Designing a nanobody against a RelE/ParE family toxin

The target is a RelE/ParE family toxin from a type II toxin-antitoxin system of the Pasteurellaceae. Its binding site is a largely helical surface, bordered by strands and loops, where hydrophobic and charged side chains lie close together.

Target sequence: MSGQQIERKPIHWIGSSLEDVKAFPDNIKRELGFDLDLVQQGLSPRDFKAMQNLGSGVMEIRVRDISGAYRLVYIAKLKKAIYCLHAFQKKTQKTSSQDLAVIKARYAALKELDDE

The starting binder is a nanobody of 118 residues: QVQLVESGGGLVQAGGSLRLSCAASGFTSSDSYVAWFRRAPGKEREFVAAIFLSNDRTFYTDSVKGRFTISRDHAKNTVSLQMNSLRPEDTAVYYCATGSPFFGSFYWGQGTRVTVSA

Co-folded model of the target and the binder:
């Protein structure tokens, strides 16, 4: 028998992050999902950036098509799971202060949970 | 049930070509993709190429661009990896894999060995 199902590091979606991804265009969801599968296997996504100012291990998956540029911010270094903190469409070259505030708040909440 | 069967591996001299095939069955989602990964001796597994089944969009890791082509035979429901201009560093076990974005299961085949001699 071919085709074995393997265990992948689970994903924990913080706050509204999953619902935010679900609202993205279908092509973007497909691309993000593929990159997240790579991360779940301990591999790097195709296009990413470290988000140094937001916390240790905070990373950003970057995907775009004709509808725009989209970001998924996550942490993969924690042992139990991949933690997806925030997903958004990037409207300008700079990440908005509102999006940064969301990421920082969810990172802080995650650190409290991780100490358990 | 998802089933993946790789074939086409072998021994080839540098500069040569091989064509790997992946027969995939049992998945029903148009959101699925088929990908090739490889693991070289003493190295971690790496991504090689993928094709999205909904729109045939392809993607390649930089080290194989221009040399490898992933394609899909709709009539035979197979995915192939044409590997040209092979180099000794392409020596690896090549795995066909399939998944669906988010919450979907991820499946691998048993792998097919490719050896590229100098």
């Amino acid at each position: 028998m071919s085709g074995q199902q393997i265990e992948r590091k689970p994903i924990h979606w913080i706050g509204s992050s999953l619902e935010d991804v679900k609202a993205f265009p279908d092509n973007i969801k497909r691309e993000l999902g593929f990159d997240l599968d790579l991360v779940q296997q301990g591999l790097s996504p195709r296009d990413f950036k470290a988000m140094q100012n937001l916390g240790s291990g905070v990373m950003e998956i970057r995907v775009r098509d004709i509808s725009g540029a989209y970001r998924l911010v996550y942490i993969a270094k924690l042992k139990k799971a991949i933690y997806c903190l925030h997903a958004f469409q990037k409207k300008t070259q700079k990440t908005s202060s509102q999006d940064l505030a969301v990421i920082k708040a969810r990172y802080a909440a995650l650190k409290e949970l991780d100490d358990e | 049930q998802v089933q993946l069967v790789e074939s086409g591996g072998g021994l080839v001299q540098a500069g040569g070509s091989l064509r790997l095939s992946c027969a995939a069955s049992g998945f029903t989602s148009s959101d699925s993709y088929v990908a090739w990964f490889r693991r070289a001796p003493g190295k971690e597994r790496e991504f090689v190429a993928a094709i999205f089944l909904s729109n045939d969009r392809t993607f390649y890791t930089d080290s194989v661009k221009g040399r490898f082509t992933i394609s899909r035979d709709h009539a035979k429901n197979t995915v192939s990896l044409q590997m040209n201009s092979l180099r000794p560093e392409d020596t690896a076990v090549y795995y066909c894999a399939t998944g669906s974005p988010f919450f979907g299961s991820f499946y691998w085949g048993q792998g097919t060995r490719v050896t590229v001699s100098a």

Residues are numbered sequentially along each chain, not by an antibody scheme. All structures and changes in binding described here are predicted, not measured. Each candidate is made from the best design so far, the incumbent, and compared with it.

Problem. The first candidate has asparagine in place of Phe106, which sits in the binder's CDR3 loop against target Ile6, Arg8 and Gln41. Is it predicted to bind less well than the starting design?

Solution. Yes, weaker binding is predicted, and the edit is dropped. Asparagine keeps only the Arg8 contact, and binder Phe103 loses target Trp13. The small amide probably offers too little in exchange for the ring's packing.

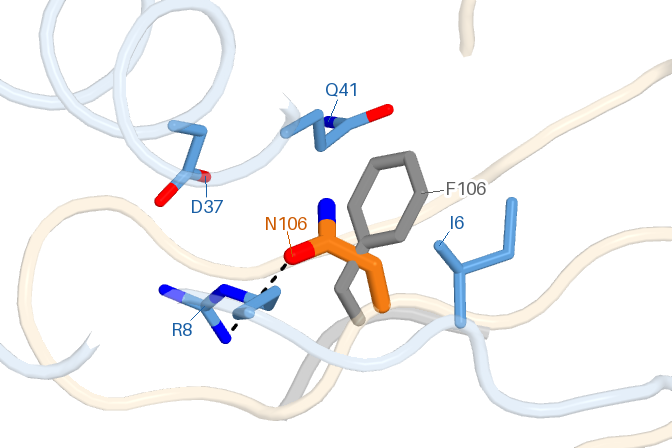
Asparagine (orange) in place of Phe106 (gray), with target Ile6, Arg8, Asp37 and Gln41 (blue). In every panel, a dashed line is a polar contact in that particular model; some don't hold up in repeat predictions, and the text doesn't count them.

Problem. In CDR2, Ser54 touches target Arg30 and hydrogen-bonds to it. True or false: alanine in place of Ser54 would boost predicted affinity.

Solution. True, predicted affinity goes up, and this candidate becomes the incumbent. Alanine still rests on Arg30 without the hydrogen bond. That bond seems dispensable, though the contacts do not explain the gain.

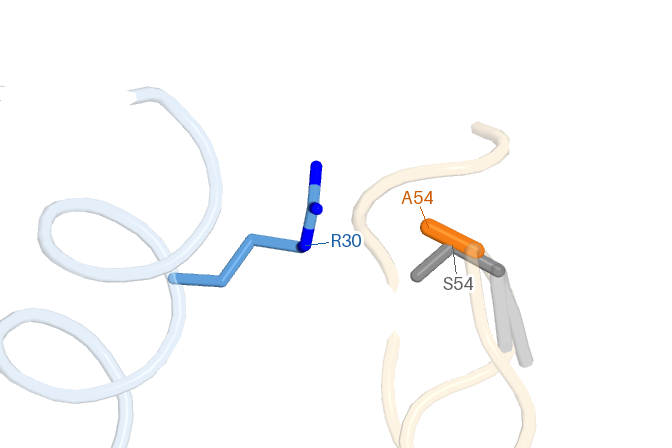
Alanine in place of Ser54, beside target Arg30.

Problem. Ala50, also in CDR2, lies against target Phe34. Does valine in place of Ala50 enhance predicted affinity?

Solution. Yes, it is predicted to, and valine is carried forward. It keeps the Phe34 contact, which binder Ala35 now shares, while binder Phe52 reaches target Arg46 and binder Arg57 hydrogen-bonds to the backbone of target Arg64. A slightly larger hydrophobic group plausibly fills the space beside the ring better.

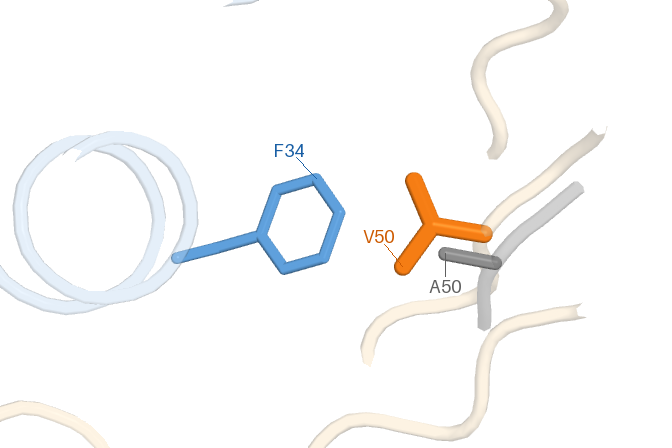
Valine in place of Ala50, beside target Phe34.

Problem. Tyr107 in CDR3 only grazes target Gly3, Gln4 and Gln5. How does leucine in place of Tyr107 affect the computed favourability of binding?

Solution. It is essentially unaffected, so the incumbent stays. Leucine settles against Gln5, but this peripheral contact appears to be worth little.

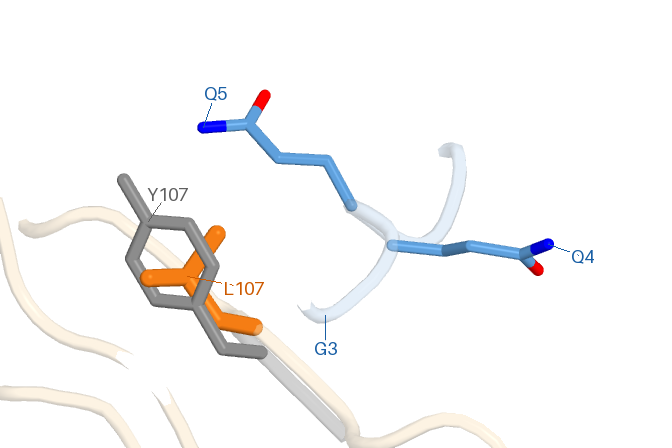
Leucine in place of Tyr107, with target Gly3, Gln4 and Gln5.

Problem. Consider tyrosine in place of Val50, the CDR2 residue that meets target Phe34. Is weaker binding than the incumbent's to be expected?

Solution. Yes, far weaker binding is expected, and valine stays. Tyrosine touches target Phe34 and Arg46 and hydrogen-bonds to target Glu31 and Arg46. However, binder Phe52 loses Glu31 and Phe34, and binder Ala35 loses Phe34. The site apparently has room for valine, whereas a large ring displaces its neighbours.

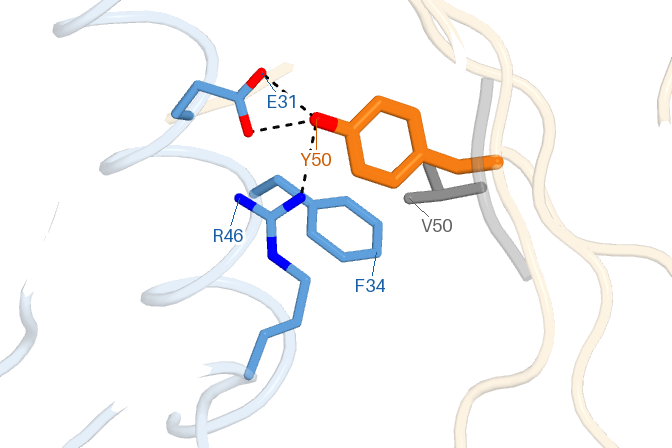
Tyrosine in place of Val50, with target Glu31, Phe34 and Arg46.

Problem. Ser100 in CDR3 makes only glancing contact with target Asp37. True or false: asparagine in place of Ser100 would raise modelled affinity.

Solution. False; modelled affinity stays level, and the edit is not kept. Asparagine finds no lasting partner. Binder Phe102 also loses contact with target Trp13, Leu32 and Gly33, and why this costs so little is unclear.

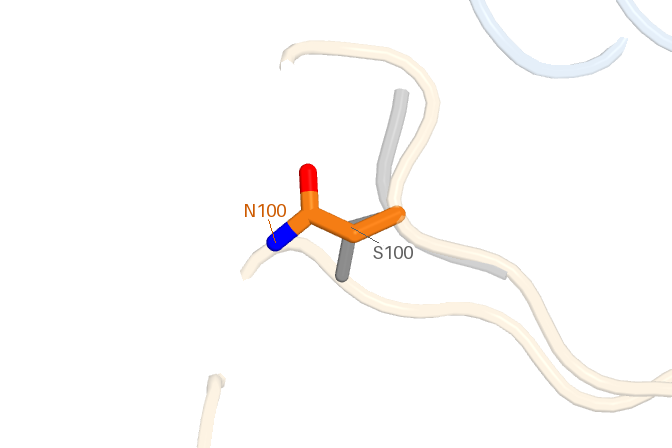
Asparagine in place of Ser100, with no target residue near enough to be drawn.

Problem. This candidate has isoleucine in place of Ser100, glycine in place of Phe102, and tyrosine in place of both Gly104 and Phe106, all in CDR3. Phe102 nestles among target Trp13, Val21, Lys29, Leu32, Gly33 and Leu36. Ser100 brushes target Asp37, the Gly104 backbone hydrogen-bonds to target Arg8, and Phe106 covers target Ile6, Arg8 and Gln41. Is predicted affinity enhanced?

Solution. No, it is predicted to be diminished, and the incumbent stands. Both tyrosines preserve the earlier contacts and isoleucine remains marginal, but Gly102 hardly reaches target Gly33 and Asp37. Emptying the hydrophobic pocket is the likeliest cause, although no edit is isolated here.

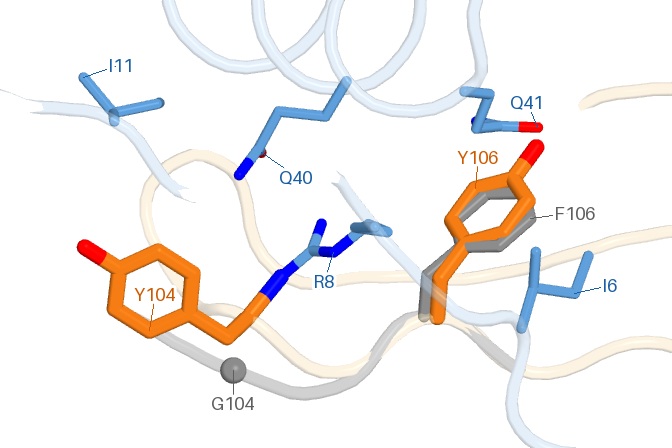
Tyrosines in place of Phe106 and Gly104, with target Ile6, Arg8, Ile11, Gln40 and Gln41.

Problem. Ala35 in CDR1 touches target Phe34. What does leucine in place of Ala35 do to the computed favourability of binding?

Solution. It remains about the same, and alanine is retained. Leucine also meets Phe34. Binder Arg45 gains a hydrogen bond to the backbone of target Gln41, while binder Arg57 loses its bond to target Arg64 and sits near the like-charged target Arg46. These shifts may cancel.

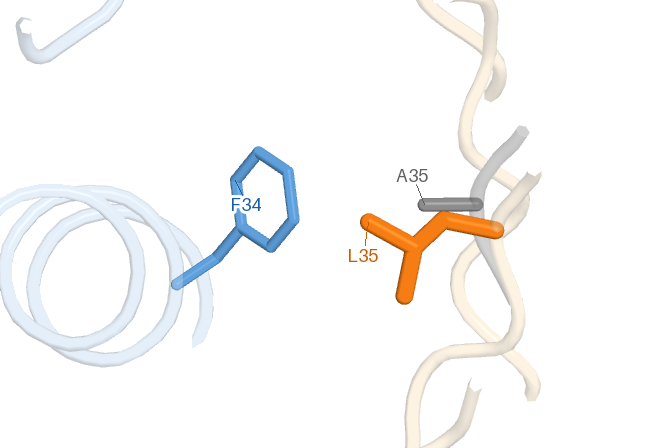
Leucine in place of Ala35, beside target Phe34.

Problem. Take asparagine in place of Tyr107, the CDR3 residue skimming target Gly3, Gln4 and Gln5. Would one anticipate poorer predicted binding?

Solution. No, comparable binding is predicted, and the incumbent remains. Asparagine has no stable target contact, and binder Arg57 again loses its bond to target Arg64. Neither that bond nor the tyrosine seems to contribute much.

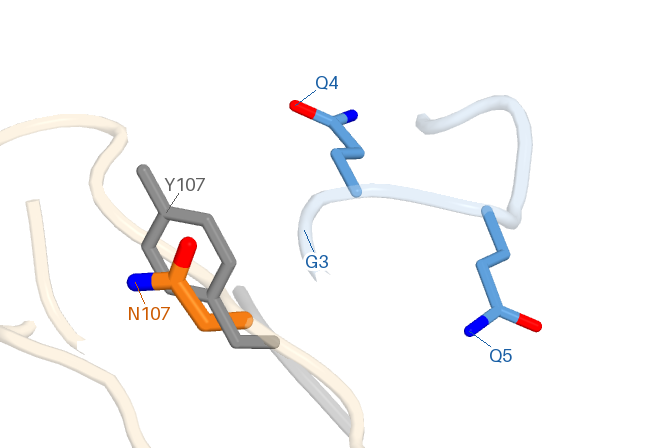
Asparagine in place of Tyr107, with target Gly3, Gln4 and Gln5.

Problem. Phe52 in CDR2 lies across target Arg30, Glu31, Phe34 and Arg46. In CDR3, Pro101 rests on target Arg30 and Gly33, while Ser100 and Tyr107 scarcely reach the target. True or false: histidine in place of Phe52, tyrosine in place of Ser100, glycine in place of Pro101 and phenylalanine in place of Tyr107 would together boost predicted affinity.

Solution. False; predicted affinity goes down, and none is kept. Histidine retains Arg30 and Glu31, hydrogen-bonding to the latter, but gives up Phe34 and Arg46. Glycine merely brushes target Asp37, Tyr100 and Phe107 have no steady partner, and the bond to target Arg64 disappears. Lost packing and a more flexible CDR3 may both contribute.

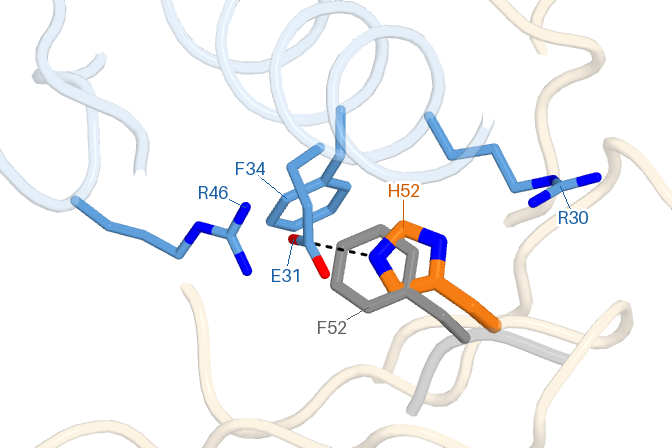
Histidine in place of Phe52, with target Arg30, Glu31, Phe34 and Arg46.

Problem. Now put alanine in place of Ser32 in CDR1, with lysine in place of Gly99, valine in place of Ser100 and glutamine in place of Phe106 in CDR3. Ser32 and Gly99 have no steady target contact, Ser100 grazes target Asp37, and Phe106 lies on target Ile6, Arg8 and Gln41. Does this candidate show enhanced predicted affinity?

Solution. Yes, predicted affinity is enhanced, and all four edits enter the incumbent. Lys99 lies against Asp37 and forms a salt bridge with it, despite the nearby positive charge of Arg8. Gln106 hydrogen-bonds to Arg8, while Ala32 and Val100 make no lasting contact. The new polar interactions plausibly outweigh the lost ring, but this candidate alone cannot apportion the credit.

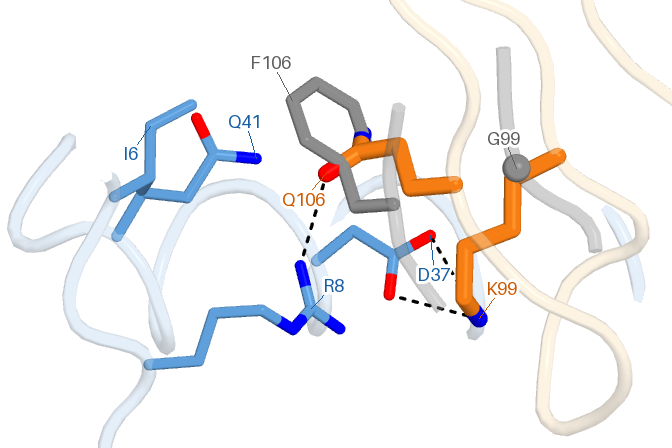
Glutamine in place of Phe106 and lysine in place of Gly99, with target Ile6, Arg8, Asp37 and Gln41.

Problem. Lys99 in CDR3 pairs with target Asp37, close to target Arg8. How is the computed favourability of binding affected by arginine in place of Lys99?

Solution. It is about unchanged, so lysine stays. Arginine makes the same salt bridge beside the same like charge, suggesting that either long, positive side chain serves.

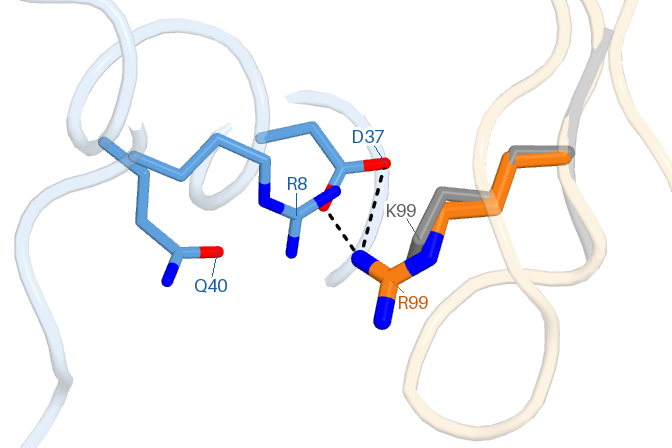
Arginine in place of Lys99, with target Arg8, Asp37 and Gln40.

Problem. Arg57 in CDR2 forms a salt bridge with target Glu31 and bonds to the backbone of target Arg64. In CDR3, Lys99 pairs with target Asp37, Phe102 contacts target Trp13, Lys29, Gly33 and Leu36, and Gln106 bonds to target Arg8. With asparagine in place of both Arg57 and Gln106, histidine in place of Lys99 and methionine in place of Phe102, is weaker binding predicted?

Solution. Yes, much weaker binding is predicted, and the candidate is discarded. Both salt bridges vanish, methionine holds only Gly33, and binder Pro101 leaves target Arg30 and Gly33. Asn106 touches Arg8 and hydrogen-bonds to Asp37, which is presumably too little to offset the combined losses.

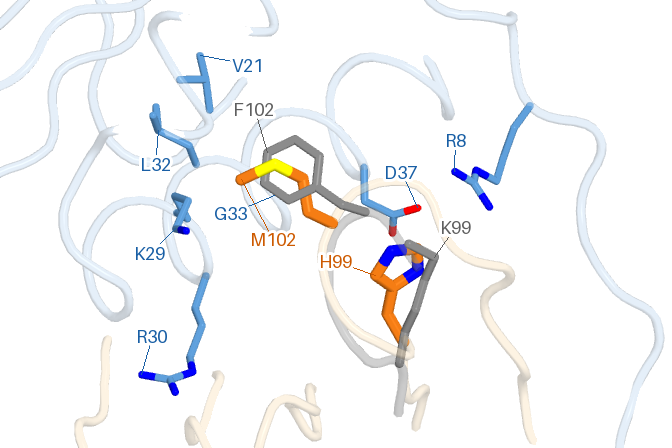
Methionine in place of Phe102 and histidine in place of Lys99, with target residues including Arg8, Lys29, Gly33 and Asp37.

Problem. Phe102 in CDR3 sits among target Trp13, Lys29, Gly33 and Leu36. True or false: glutamate in place of Phe102 would increase modelled affinity.

Solution. False; modelled affinity falls, and phenylalanine stays. Glutamate touches only Lys29, without a salt bridge, and binder Pro101 loses target Arg30 and Gly33. A carboxylate probably suits this largely nonpolar pocket poorly, even with a lysine at hand.

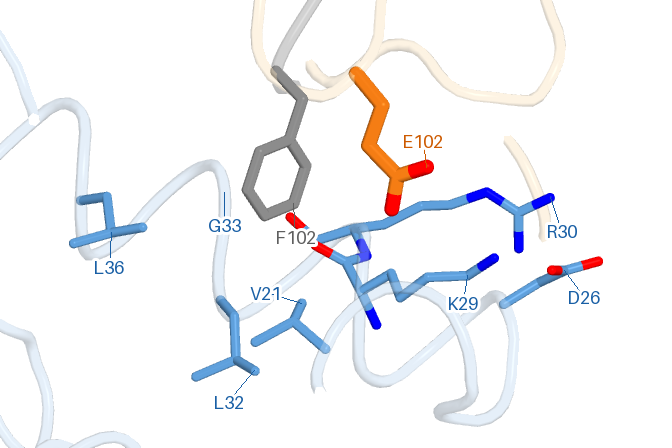
Glutamate in place of Phe102, with target residues including Val21, Lys29, Leu32, Gly33 and Leu36.

Problem. Consider glutamine in place of Lys99, the CDR3 partner of target Asp37. Is predicted affinity enhanced over the incumbent's?

Solution. No, it is diminished in the prediction, and lysine is kept. Glutamine only skims target Arg8, Gly33, Asp37 and Gln40, and binder Ala35 and Pro101 lose their packing. Binder Ser30 and Phe37 gain contacts with target Arg30 and Gln41 respectively, apparently without compensating. Since arginine is tolerated and glutamine is not, positive charge is probably what matters here.

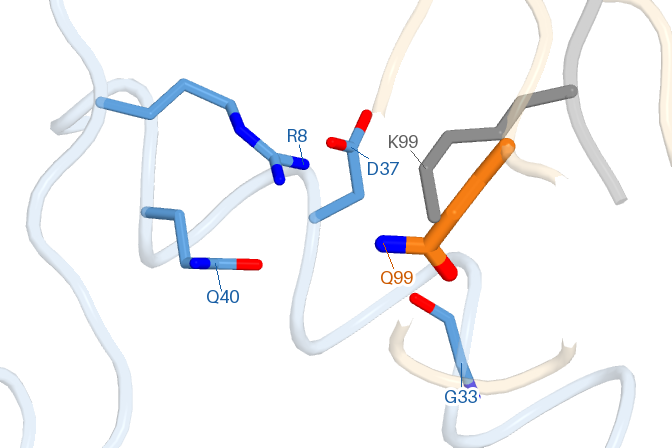
Glutamine in place of Lys99, with target Arg8, Gly33, Asp37 and Gln40.

Problem. Binder Asp31, in CDR1, forms a salt bridge with target Arg30. How does the computed favourability of binding respond to glutamate in place of Asp31?

Solution. It holds level, and aspartate remains. The salt bridge survives, so the flexible arginine seems to accommodate either length of acid.

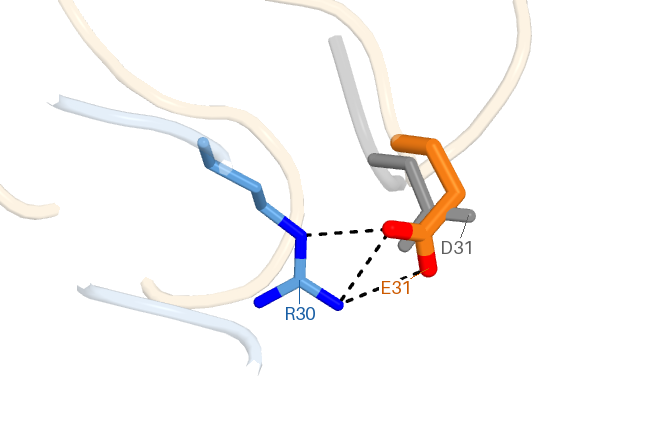
Glutamate in place of binder Asp31, beside target Arg30.

Problem. This candidate has glutamine in place of Phe52 in CDR2, plus tyrosine in place of Pro101, asparagine in place of Phe102 and aspartate in place of Gln106 in CDR3. In the incumbent, Phe52 spans target Arg30, Glu31, Phe34 and Arg46, Pro101 and Phe102 cover the surface around target Gly33, and Gln106 bonds to target Arg8. Is the candidate expected to bind less well?

Solution. Yes, far weaker binding is expected, and the incumbent stands. The candidate cannot be placed reliably on the target, so its contacts are unknown. Replacing several nonpolar packing residues at once is a plausible cause.

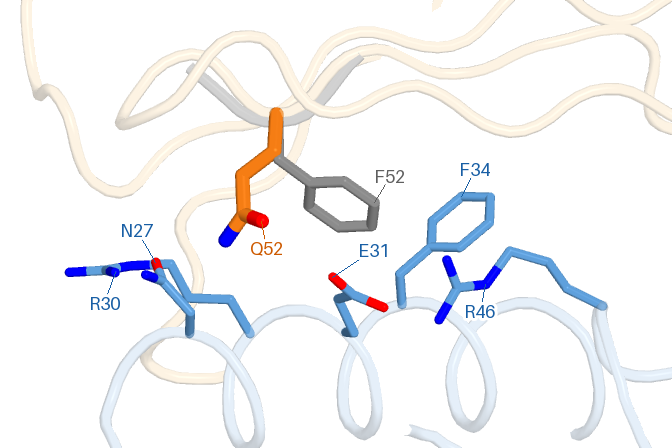
Glutamine in place of Phe52, laid onto the earlier design's pose, with target Asn27, Arg30, Glu31, Phe34 and Arg46.

Problem. Tyr107 in CDR3 has no persistent target contact in the present incumbent. True or false: threonine in place of Tyr107 would boost predicted affinity.

Solution. False; predicted affinity stays level, and tyrosine remains. Threonine finds no partner either, consistent with a position outside the working interface.

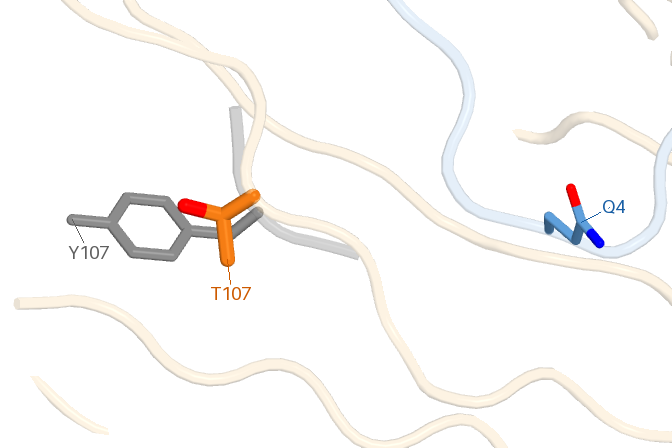
Threonine in place of Tyr107, with target Gln4.

Problem. Ala54 in CDR2 rests on target Arg30. Does serine in place of Ala54, restoring the starting residue, enhance predicted affinity?

Solution. No, predicted affinity is comparable, and alanine stays. Serine touches Arg30 but now hydrogen-bonds to target Asn27. Alanine's earlier advantage does not reappear, so it may depend on the surrounding edits.

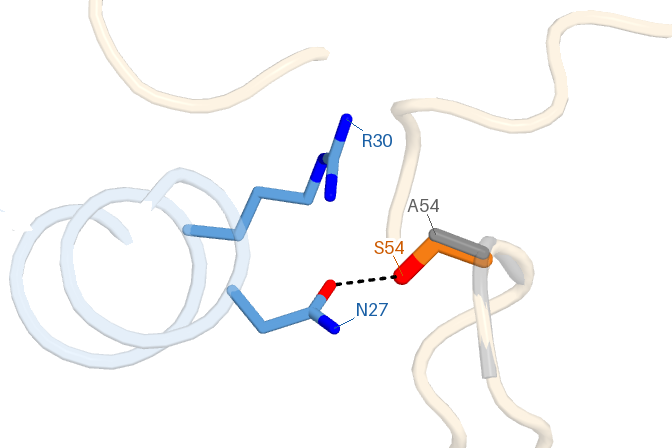
Serine in place of Ala54, with target Asn27 and Arg30.

The best design overall is the eleventh candidate, which is predicted to bind far better than the start. It differs from the start by carrying Ala32, Val50, Ala54, Lys99, Val100 and Gln106.

Its sequence is: QVQLVESGGGLVQAGGSLRLSCAASGFTSSDAYVAWFRRAPGKEREFVAVIFLANDRTFYTDSVKGRFTISRDHAKNTVSLQMNSLRPEDTAVYYCATKVPFFGSQYWGQGTRVTVSA

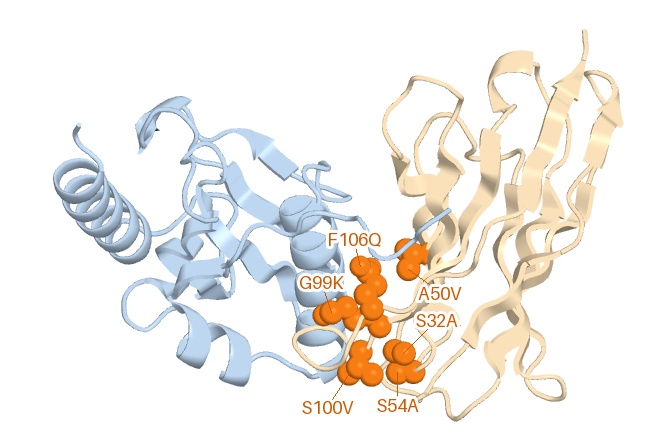
The whole final complex, with the target pale blue, the binder pale orange and the side chains that differ from the start as orange spheres.

What, then, does this target want from a binder? The predictions favour nonpolar packing on two patches. Target Phe34 is surrounded by binder Tyr33, Ala35, Phe47, Val50 and Phe52, and size matters at position 50, where valine outperforms both alanine and tyrosine. The pocket formed by target Trp13, Lys29, Gly33 and Leu36 favours phenylalanine at binder position 102, with Pro101 lying alongside on the helix.

Around these patches, the predictions favour complementary charge, most clearly lysine or arginine at binder position 99 facing target Asp37. Either acid serves at binder position 31 facing target Arg30, and binder Arg57 pairs with target Glu31, though its contribution is never isolated. At binder position 106, glutamine bonding to target Arg8 works in combination with other edits, whereas asparagine alone falls short of phenylalanine. Binder positions 35, 100 and 107 appear tolerant of the single edits tried.

The predictions argue against a bulky ring at binder position 50, a neutral replacement for the charge at 99, and the loss of the ring at 102. They also caution against trading established packing for new hydrogen bonds around target Phe34.